# Substitutions in a minibinder against a bacterial GCN5-related N-acetyltransferase

This site on a bacterial GCN5-related N-acetyltransferase posed a mixed chemical problem. Aromatic and methionine side chains lay among charged residues and exposed backbone groups, so a binder had to cover nonpolar surface while accommodating its polar neighbours.

Target sequence: MILETERLFLREMTPEDADALALVLSDPESMKFYPHPFSREEVENWIKWNQGNYEKYGFGLWAVCLKESGEMIGDCGITMQQVENDFFPEIGYHLRKEFRGEGYATEAAKACAEFAKTRGMKKIISYMKSDNLPSRHVAERNGMKFAKAFTKTVMGKVVEDEVLYMKDL

Starting 64-residue minibinder: MLSLREQVEEFIREYRRILAQFDGDFSPDAIVAAVREVLGEDADGRELSDSELFRAVFKKEAER

A model of the two together, with the target as the first chain:
Amino acid sequence: MILETERLFLREMTPEDADALALVLSDPESMKFYPHPFSREEVENWIKWNQGNYEKYGFGLWAVCLKESGEMIGDCGITMQQVENDFFPEIGYHLRKEFRGEGYATEAAKACAEFAKTRGMKKIISYMKSDNLPSRHVAERNGMKFAKAFTKTVMGKVVEDEVLYMKDL
Amino acid sequence: MLSLREQVEEFIREYRRILAQFDGDFSPDAIVAAVREVLGEDADGRELSDSELFRAVFKKEAER
């Protein structure tokens, strides 16, 4: 267990999480703001990438689990992301559609922001496509402010309408 | 093989933009000291991975 909130706990991913992660990352509706939903290989590589992040930095995207059942409902955490010529710690979140509308993403993202503060991070960001209103609202509820629009390569494709949210810690 | 200090200096050059996002003392002397404290005296005699170097740097920061 890395983080705990009122209703959630966040833990490191393991390979056994691939089926649960695929319910969000391989779902076309859940991934409509991304170039494509993940293949099974991409889900497995996502887990391996985050396990590398935990080892390298002591953080990454974590499994988001309900305290009541232990069920994994998605991921949330912090990764180092390049924005133009700079690097920032970024809070990312992906929840299964069945668990949206309950404030879970905001609850997890706020816990990640507090983690970032205890780790001495100076700023924290989130970025998403401009039409991804739910993700923008989570960033706003986590106290972030719109900073700029920018272009970023996402999953091998150039995306020209990414929007950056940022706050000082 | 590079010395511990030379490895730390190369690490700082490679990850300067990442380290800049964190509070802390990331001078070569401070990182060499953190490496020896976290990884032990054997660190001087081997090649260190990026993960080992970050663990030393961030473990010290996380424990304050």
């Amino acid at each position: 267990m890395i983080l705990e909130t009122e209703r959630l706990f966040l833990r490191e991913m393991t390979p056994e999480d691939a089926d649960a992660l695929a319910l969000v990352l391989s779902d076309p509706e859940s991934m409509k703001f991304y170039p494509h939903p993940f293949s099974r290989e991409e889900v497995e590589n996502w887990i391996k990438w985050n396990q590398g992040n935990y080892e390298k930095y002591g953080f990454g995207l974590w499994a988001v689990c309900l305290k009541e059942s232990g069920e994994m409902i998605g991921d949330c955490g912090i990764t180092m992301q390049q924005v133009e010529n700079d690097f920032f710690p970024e809070i990312g979140y992906h929840l299964r559609k069945e668990f949206r509308g309950e404030g879970y993403a905001t609850e997890a993202a706020k816990a990640c922001a507090e983690f970032a503060k205890t780790r001495g991070m100076k700023k924290i960001i989130s970025y998403m496509k401009s039409d991804n209103l739910p993700s923008r609202h989570v960033a706003e509820r986590n106290g972030m402010k719109f900073a700029k629009a920018f272009t970023k390569t996402v999953m091998g494709k150039v995306v020209e309408d990414e929007v950056l949210y940022m706050k000082d810690l | 093989m590079l010395s511990l200090r030379e490895q730390v200096e190369e690490f700082i050059r490679e990850y300067r933009r990442i380290l800049a996002q964190f509070d802390g003392d990331f001078s070569p002397d401070a990182i060499v000291a953190a490496v020896r404290e976290v990884l032990g005296e054997d660190a001087d005699g081997r090649e260190l991975s990026d993960s080992e170097l970050f663990r030393a740097v961030f473990k010290k920061e996380a424990e304050r």

All structures were computed, and each change in binding reflected a model's assessment of the predicted interface, not a measurement. Each round made one substitution in the parent, the best design up to that point.

## Round 1: tyrosine in place of Phe58

Tyrosine in place of the binder's loop residue Phe58 weakened the modelled interaction. Phenylalanine had rested against target Tyr57, whereas tyrosine lay against target Arg119. The added hydroxyl may have favored this more polar neighbour without repaying the move.

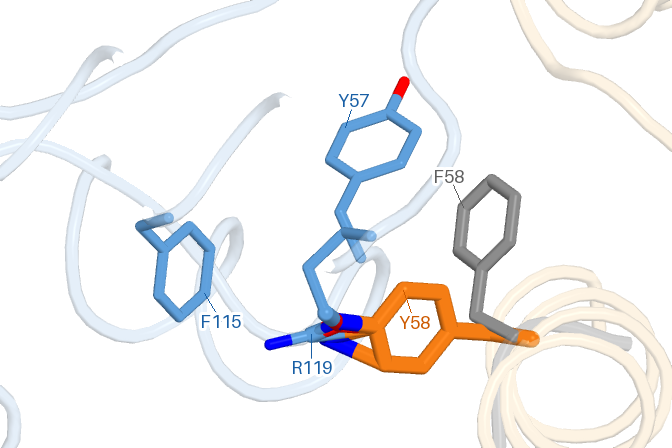
Tyrosine (orange) in place of binder Phe58 (gray), with target Tyr57, Phe115 and Arg119 in blue. In every panel, a dashed line is a polar contact in that particular model; the discussion ignores those that don't recur across predictions.

## Round 2: glycine in place of Ser51

With glycine in place of Ser51, in the binder's fourth helix, the modelled interaction became stronger. Serine had sat against target Glu55 and Lys56, which glycine only grazed. Binder Ile18 gained contact with target Tyr57 and binder Asp50 with target Lys56, while binder Asp23 lost contact with target Lys122. Removing the side chain perhaps let the surrounding surfaces settle closer. This variant became the parent.

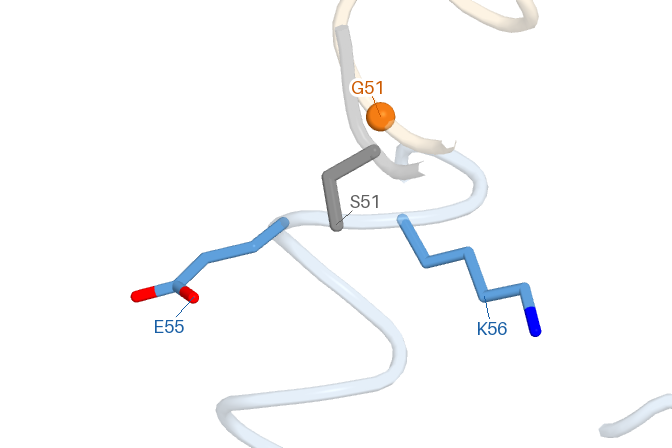
Glycine in place of binder Ser51, with target Glu55 and Lys56.

## Round 3: tyrosine in place of Phe54

The predicted interaction was far weaker with tyrosine in place of Phe54, also in the binder's fourth helix. The original ring had lain against target Lys56 and Tyr57. The variant could not be placed reliably, so a penalty for burying its hydroxyl remained conjecture.

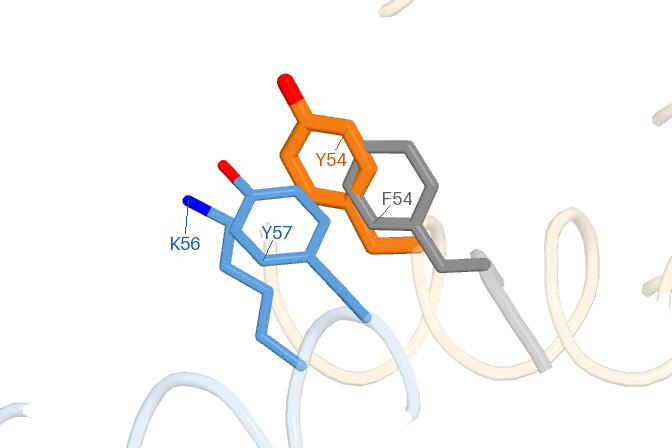
Tyrosine in place of binder Phe54, with target Lys56 and Tyr57.

## Round 4: leucine in place of Phe58

Leucine in place of the binder's Phe58 strengthened the modelled interaction. The loop's phenylalanine had leaned on target Tyr57, which leucine scarcely reached. The contacts did not explain the gain, although a smaller nonpolar side chain may have been easier to accommodate. Leu58 joined Gly51 in the parent.

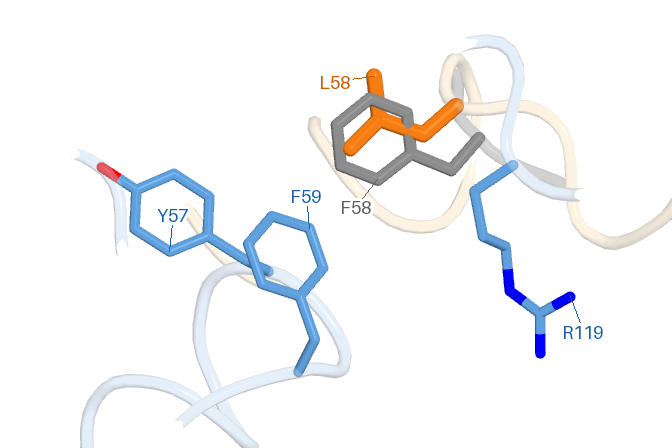
Leucine in place of binder Phe58, with target Tyr57, Phe59 and Arg119.

## Round 5: glutamate in place of Ala20

Glutamate in place of Ala20, in the binder's first helix, gave a weaker computed interaction. Both residues made a backbone hydrogen bond to target Lys122, and the carboxylate gained no salt bridge. The unchanged contacts left the loss unexplained.

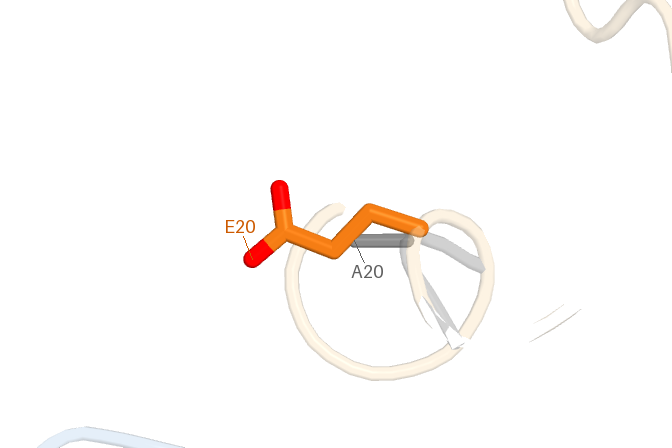
Glutamate in place of binder Ala20, with no target residue near enough to be drawn.

## Round 6: valine in place of Lys59

The modelled interaction weakened with valine in place of the binder's loop residue Lys59. Lysine had lain against target Arg119, whereas valine kept no consistent contact with the target. The short, branched side chain probably lacked the necessary reach.

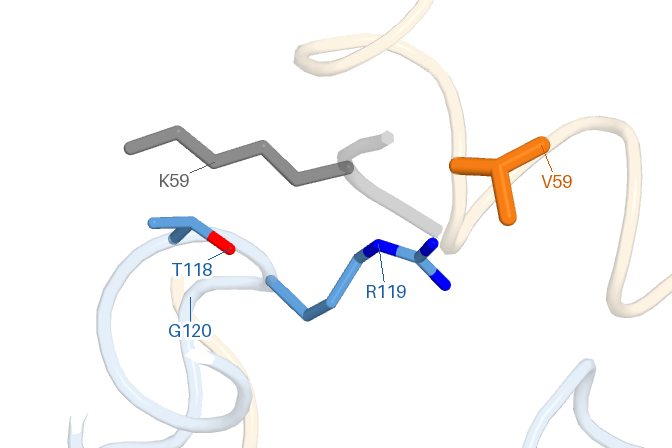
Valine in place of binder Lys59, with target Thr118, Arg119 and Gly120.

## Round 7: tyrosine in place of Phe54

Tyrosine in place of binder Phe54, now in the parent carrying Leu58, made the modelled interaction much weaker. Like phenylalanine, it contacted target Lys56 and Tyr57. Binder Arg55 gained a salt bridge with target Glu55 and a hydrogen bond to its backbone, and binder Asp23 shifted its packing from target Gly120 to Lys122.

However, binder Ile18 parted from target Tyr57, and binder Asp50 from target Lys56, undoing the contacts that had arrived with Gly51. The hydroxyl may have disturbed the fit by more than the new polar contacts could offset.

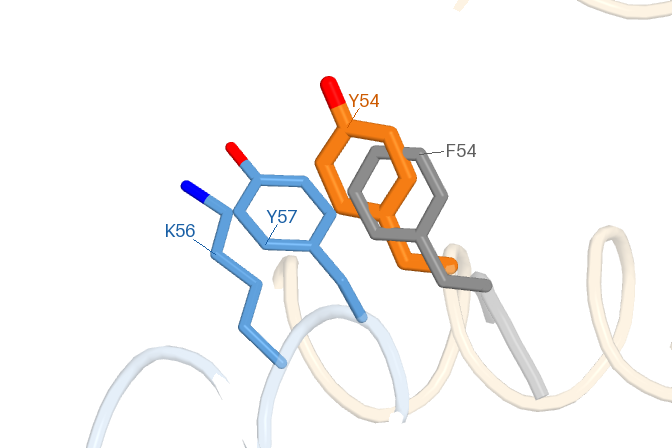
Tyrosine in place of binder Phe54, beside target Lys56 and Tyr57.

## Round 8: glutamate in place of Tyr15

A weaker predicted interaction followed from glutamate in place of Tyr15, in the binder's first helix. Tyrosine had both hydrogen-bonded to target Lys56 and rested against it. Glutamate formed a salt bridge with that lysine, while binder Phe22 lost contact with target Met80. The charge pair apparently did not make up for the lost packing.

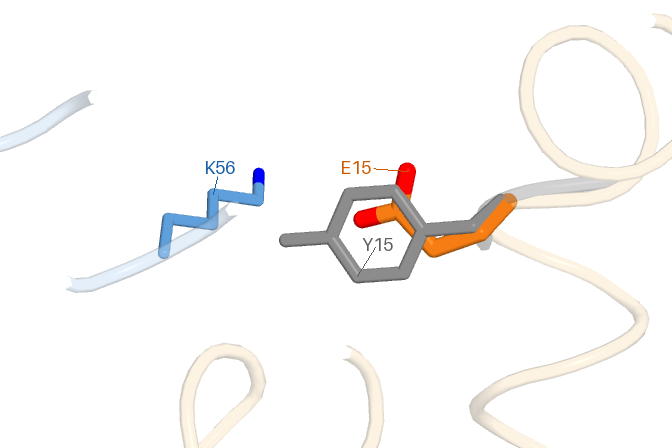
Glutamate in place of binder Tyr15, with target Lys56.

## Round 9: arginine in place of Ile18

Arginine in place of Ile18, in the binder's first helix, greatly weakened the modelled interaction. Isoleucine had nestled among target Tyr57, Met80 and Phe87, and no dependable arrangement emerged for the variant. A long, charged side chain was probably ill suited to this largely nonpolar patch.

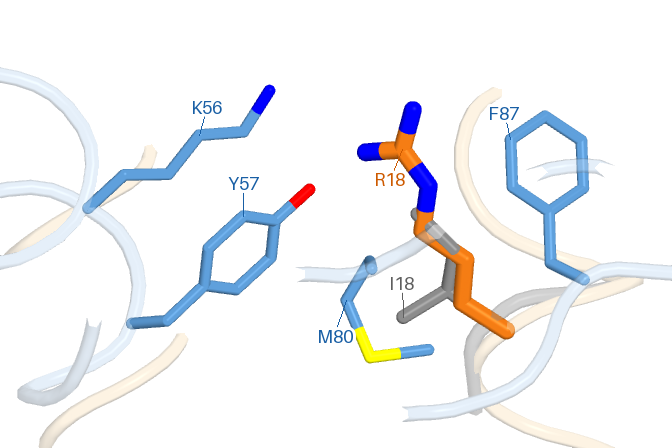
Arginine in place of binder Ile18, overlaid on the parent's pose, with target Lys56, Tyr57, Met80 and Phe87.

## Round 10: isoleucine in place of Gln21

With isoleucine in place of Gln21, in the binder's first helix, the computed interaction became far weaker. Glutamine had lain across target Phe87, Phe88 and Pro89, hydrogen-bonding to the backbone of Phe87, while its own backbone bonded to that of target Lys122. The variant's placement was uncertain, but isoleucine had no amide with which to supply the side-chain hydrogen bond.

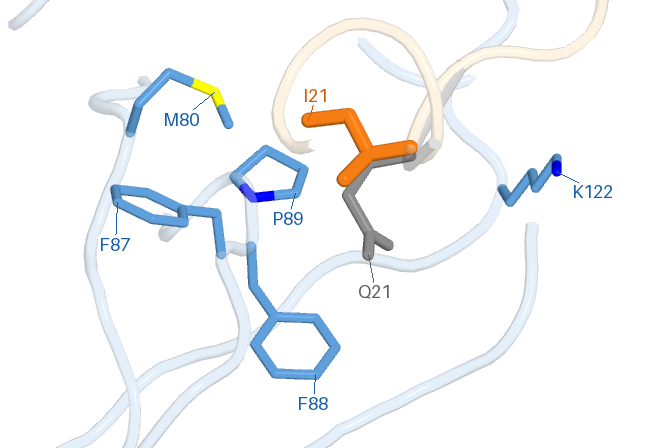
Isoleucine in place of binder Gln21, with target Met80, Phe87, Phe88, Pro89 and Lys122.

## Round 11: leucine in place of Phe22

Leucine in place of the binder's loop residue Phe22 left the modelled interaction much weaker. The ring had contacted target Phe59, Met80 and Met121, and the variant had no well-defined binding mode. Leucine, although hydrophobic, may have been too small to span these partners.

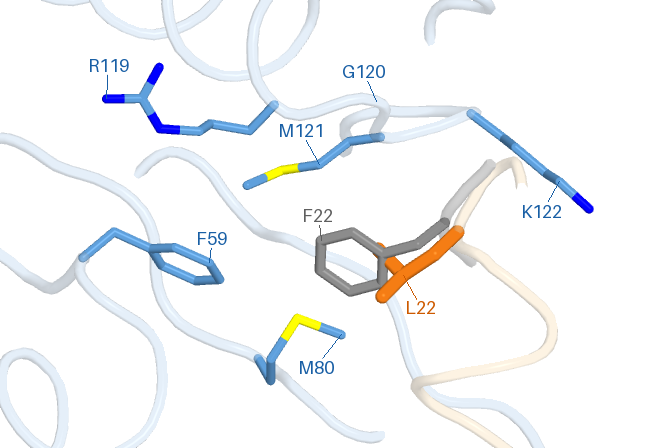
Leucine in place of binder Phe22, overlaid on the parent's pose, with target residues including Phe59, Met80 and Met121.

## Round 12: tyrosine in place of Phe22

The predicted interaction weakened sharply with tyrosine in place of binder Phe22. The resulting complex was too uncertain to show whether the ring still met target Phe59, Met80 and Met121. Aromatic character alone seemed insufficient, perhaps because this nonpolar cluster could not accommodate a hydroxyl.

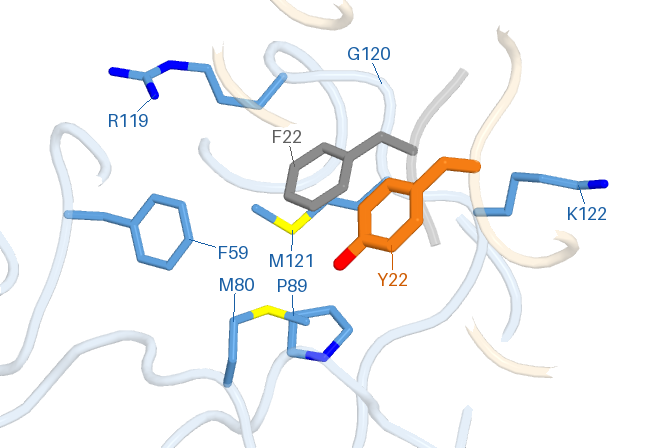
Tyrosine in place of binder Phe22, with target residues including Phe59, Met80, Pro89 and Met121.

## Round 13: leucine in place of Ile18

Leucine in place of binder Ile18 produced a far weaker modelled interaction. It kept isoleucine's contacts with target Tyr57 and Met80 but lost the one with target Phe87. Because the two side chains are isomers, the result suggested that the position of the branch mattered as well as hydrophobicity.

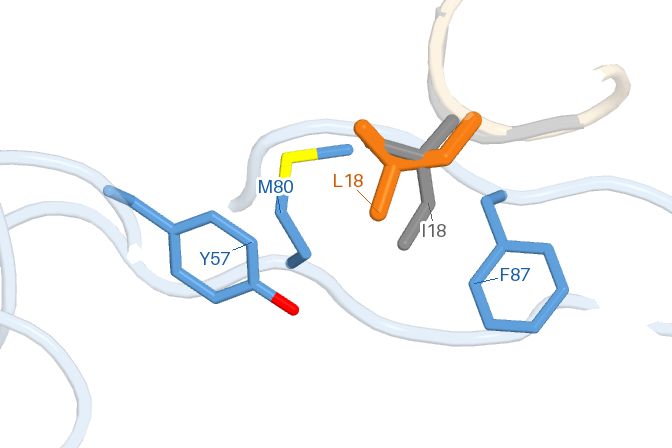
Leucine in place of binder Ile18, with target Tyr57, Met80 and Phe87.

## Round 14: glutamate in place of Phe54

Glutamate in place of binder Phe54 weakened the computed interaction severely. The ring had covered target Lys56 and Tyr57, and despite the potential for pairing with that lysine, the variant had no trustworthy placement. Together with the tyrosine results, this pointed to a preference for a nonpolar side chain.

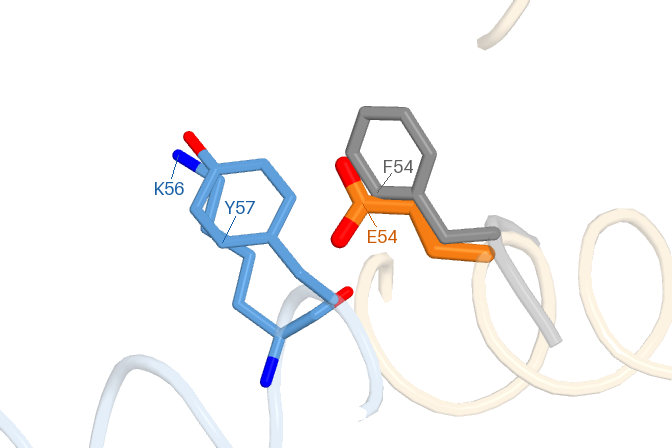
Glutamate in place of binder Phe54, with target Lys56 and Tyr57.

## Round 15: isoleucine in place of Phe22

With isoleucine in place of binder Phe22, the modelled interaction was much weaker. Phenylalanine had joined target Phe59, Met80 and Met121, whereas isoleucine's contacts could not be assigned reliably. As with leucine, a branched aliphatic group probably could not reproduce the ring's broad, flat face.

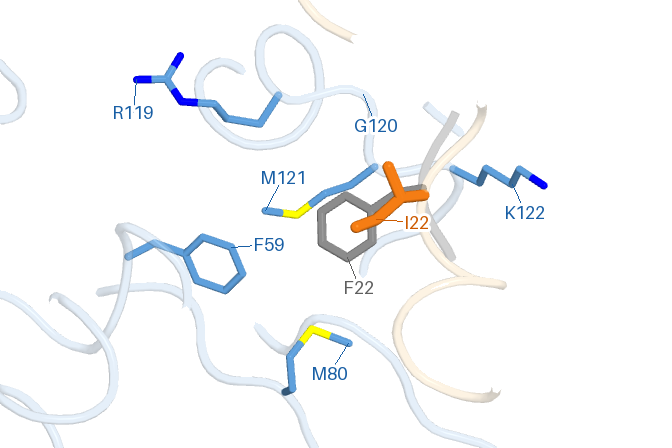
Isoleucine in place of binder Phe22, overlaid on the parent's pose, with target residues including Phe59, Met80 and Met121.

## Round 16: tyrosine in place of Gln21

Tyrosine in place of binder Gln21 made the predicted interaction far weaker. Glutamine's fit along target Phe87, Phe88 and Pro89 gave way to an unresolved arrangement. Tyrosine can donate a hydrogen bond, but like isoleucine it presumably could not mimic a slender amide reaching the target backbone.

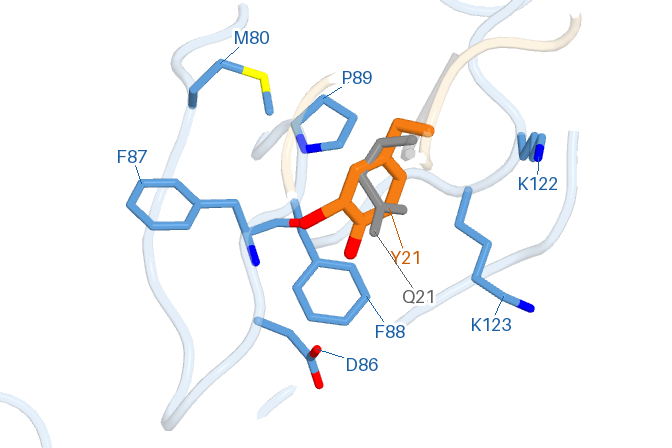
Tyrosine in place of binder Gln21, with target residues including Phe87, Phe88, Pro89 and Lys122.

## Glycine in place of Ser51 with leucine in place of Phe58

The best design was the parent established in round 4, carrying Gly51 and Leu58. Its modelled interaction was far stronger than that of the starting design, and its interface was predicted with confidence.

Final sequence: MLSLREQVEEFIREYRRILAQFDGDFSPDAIVAAVREVLGEDADGRELSDGELFRAVLKKEAER

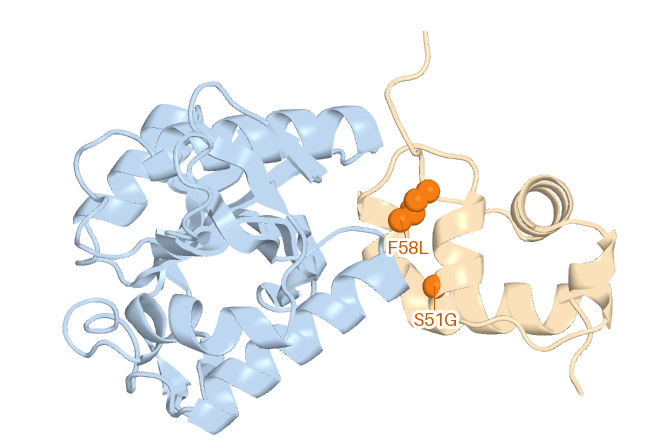
The whole final complex, with the target pale blue, the binder pale orange and the side chains that differ from the start as orange spheres.

The predictions favored an interface carried by four binder residues. Ile18 supplied a β-branched hydrophobe against target Tyr57, Met80 and Phe87, and Gln21 an amide for the backbone of target Phe87. Unsubstituted phenyl rings were preferred at binder Phe22, among target Phe59, Met80 and Met121, and at binder Phe54, against target Lys56 and Tyr57.

Around this core, the predictions favored binder Tyr15, Ala20 and the long Lys59, with the smaller Gly51 and Leu58. They disfavored adding hydroxyls to the interface phenylalanines, trading packing residues for charged ones, and even conservative changes of shape within the core.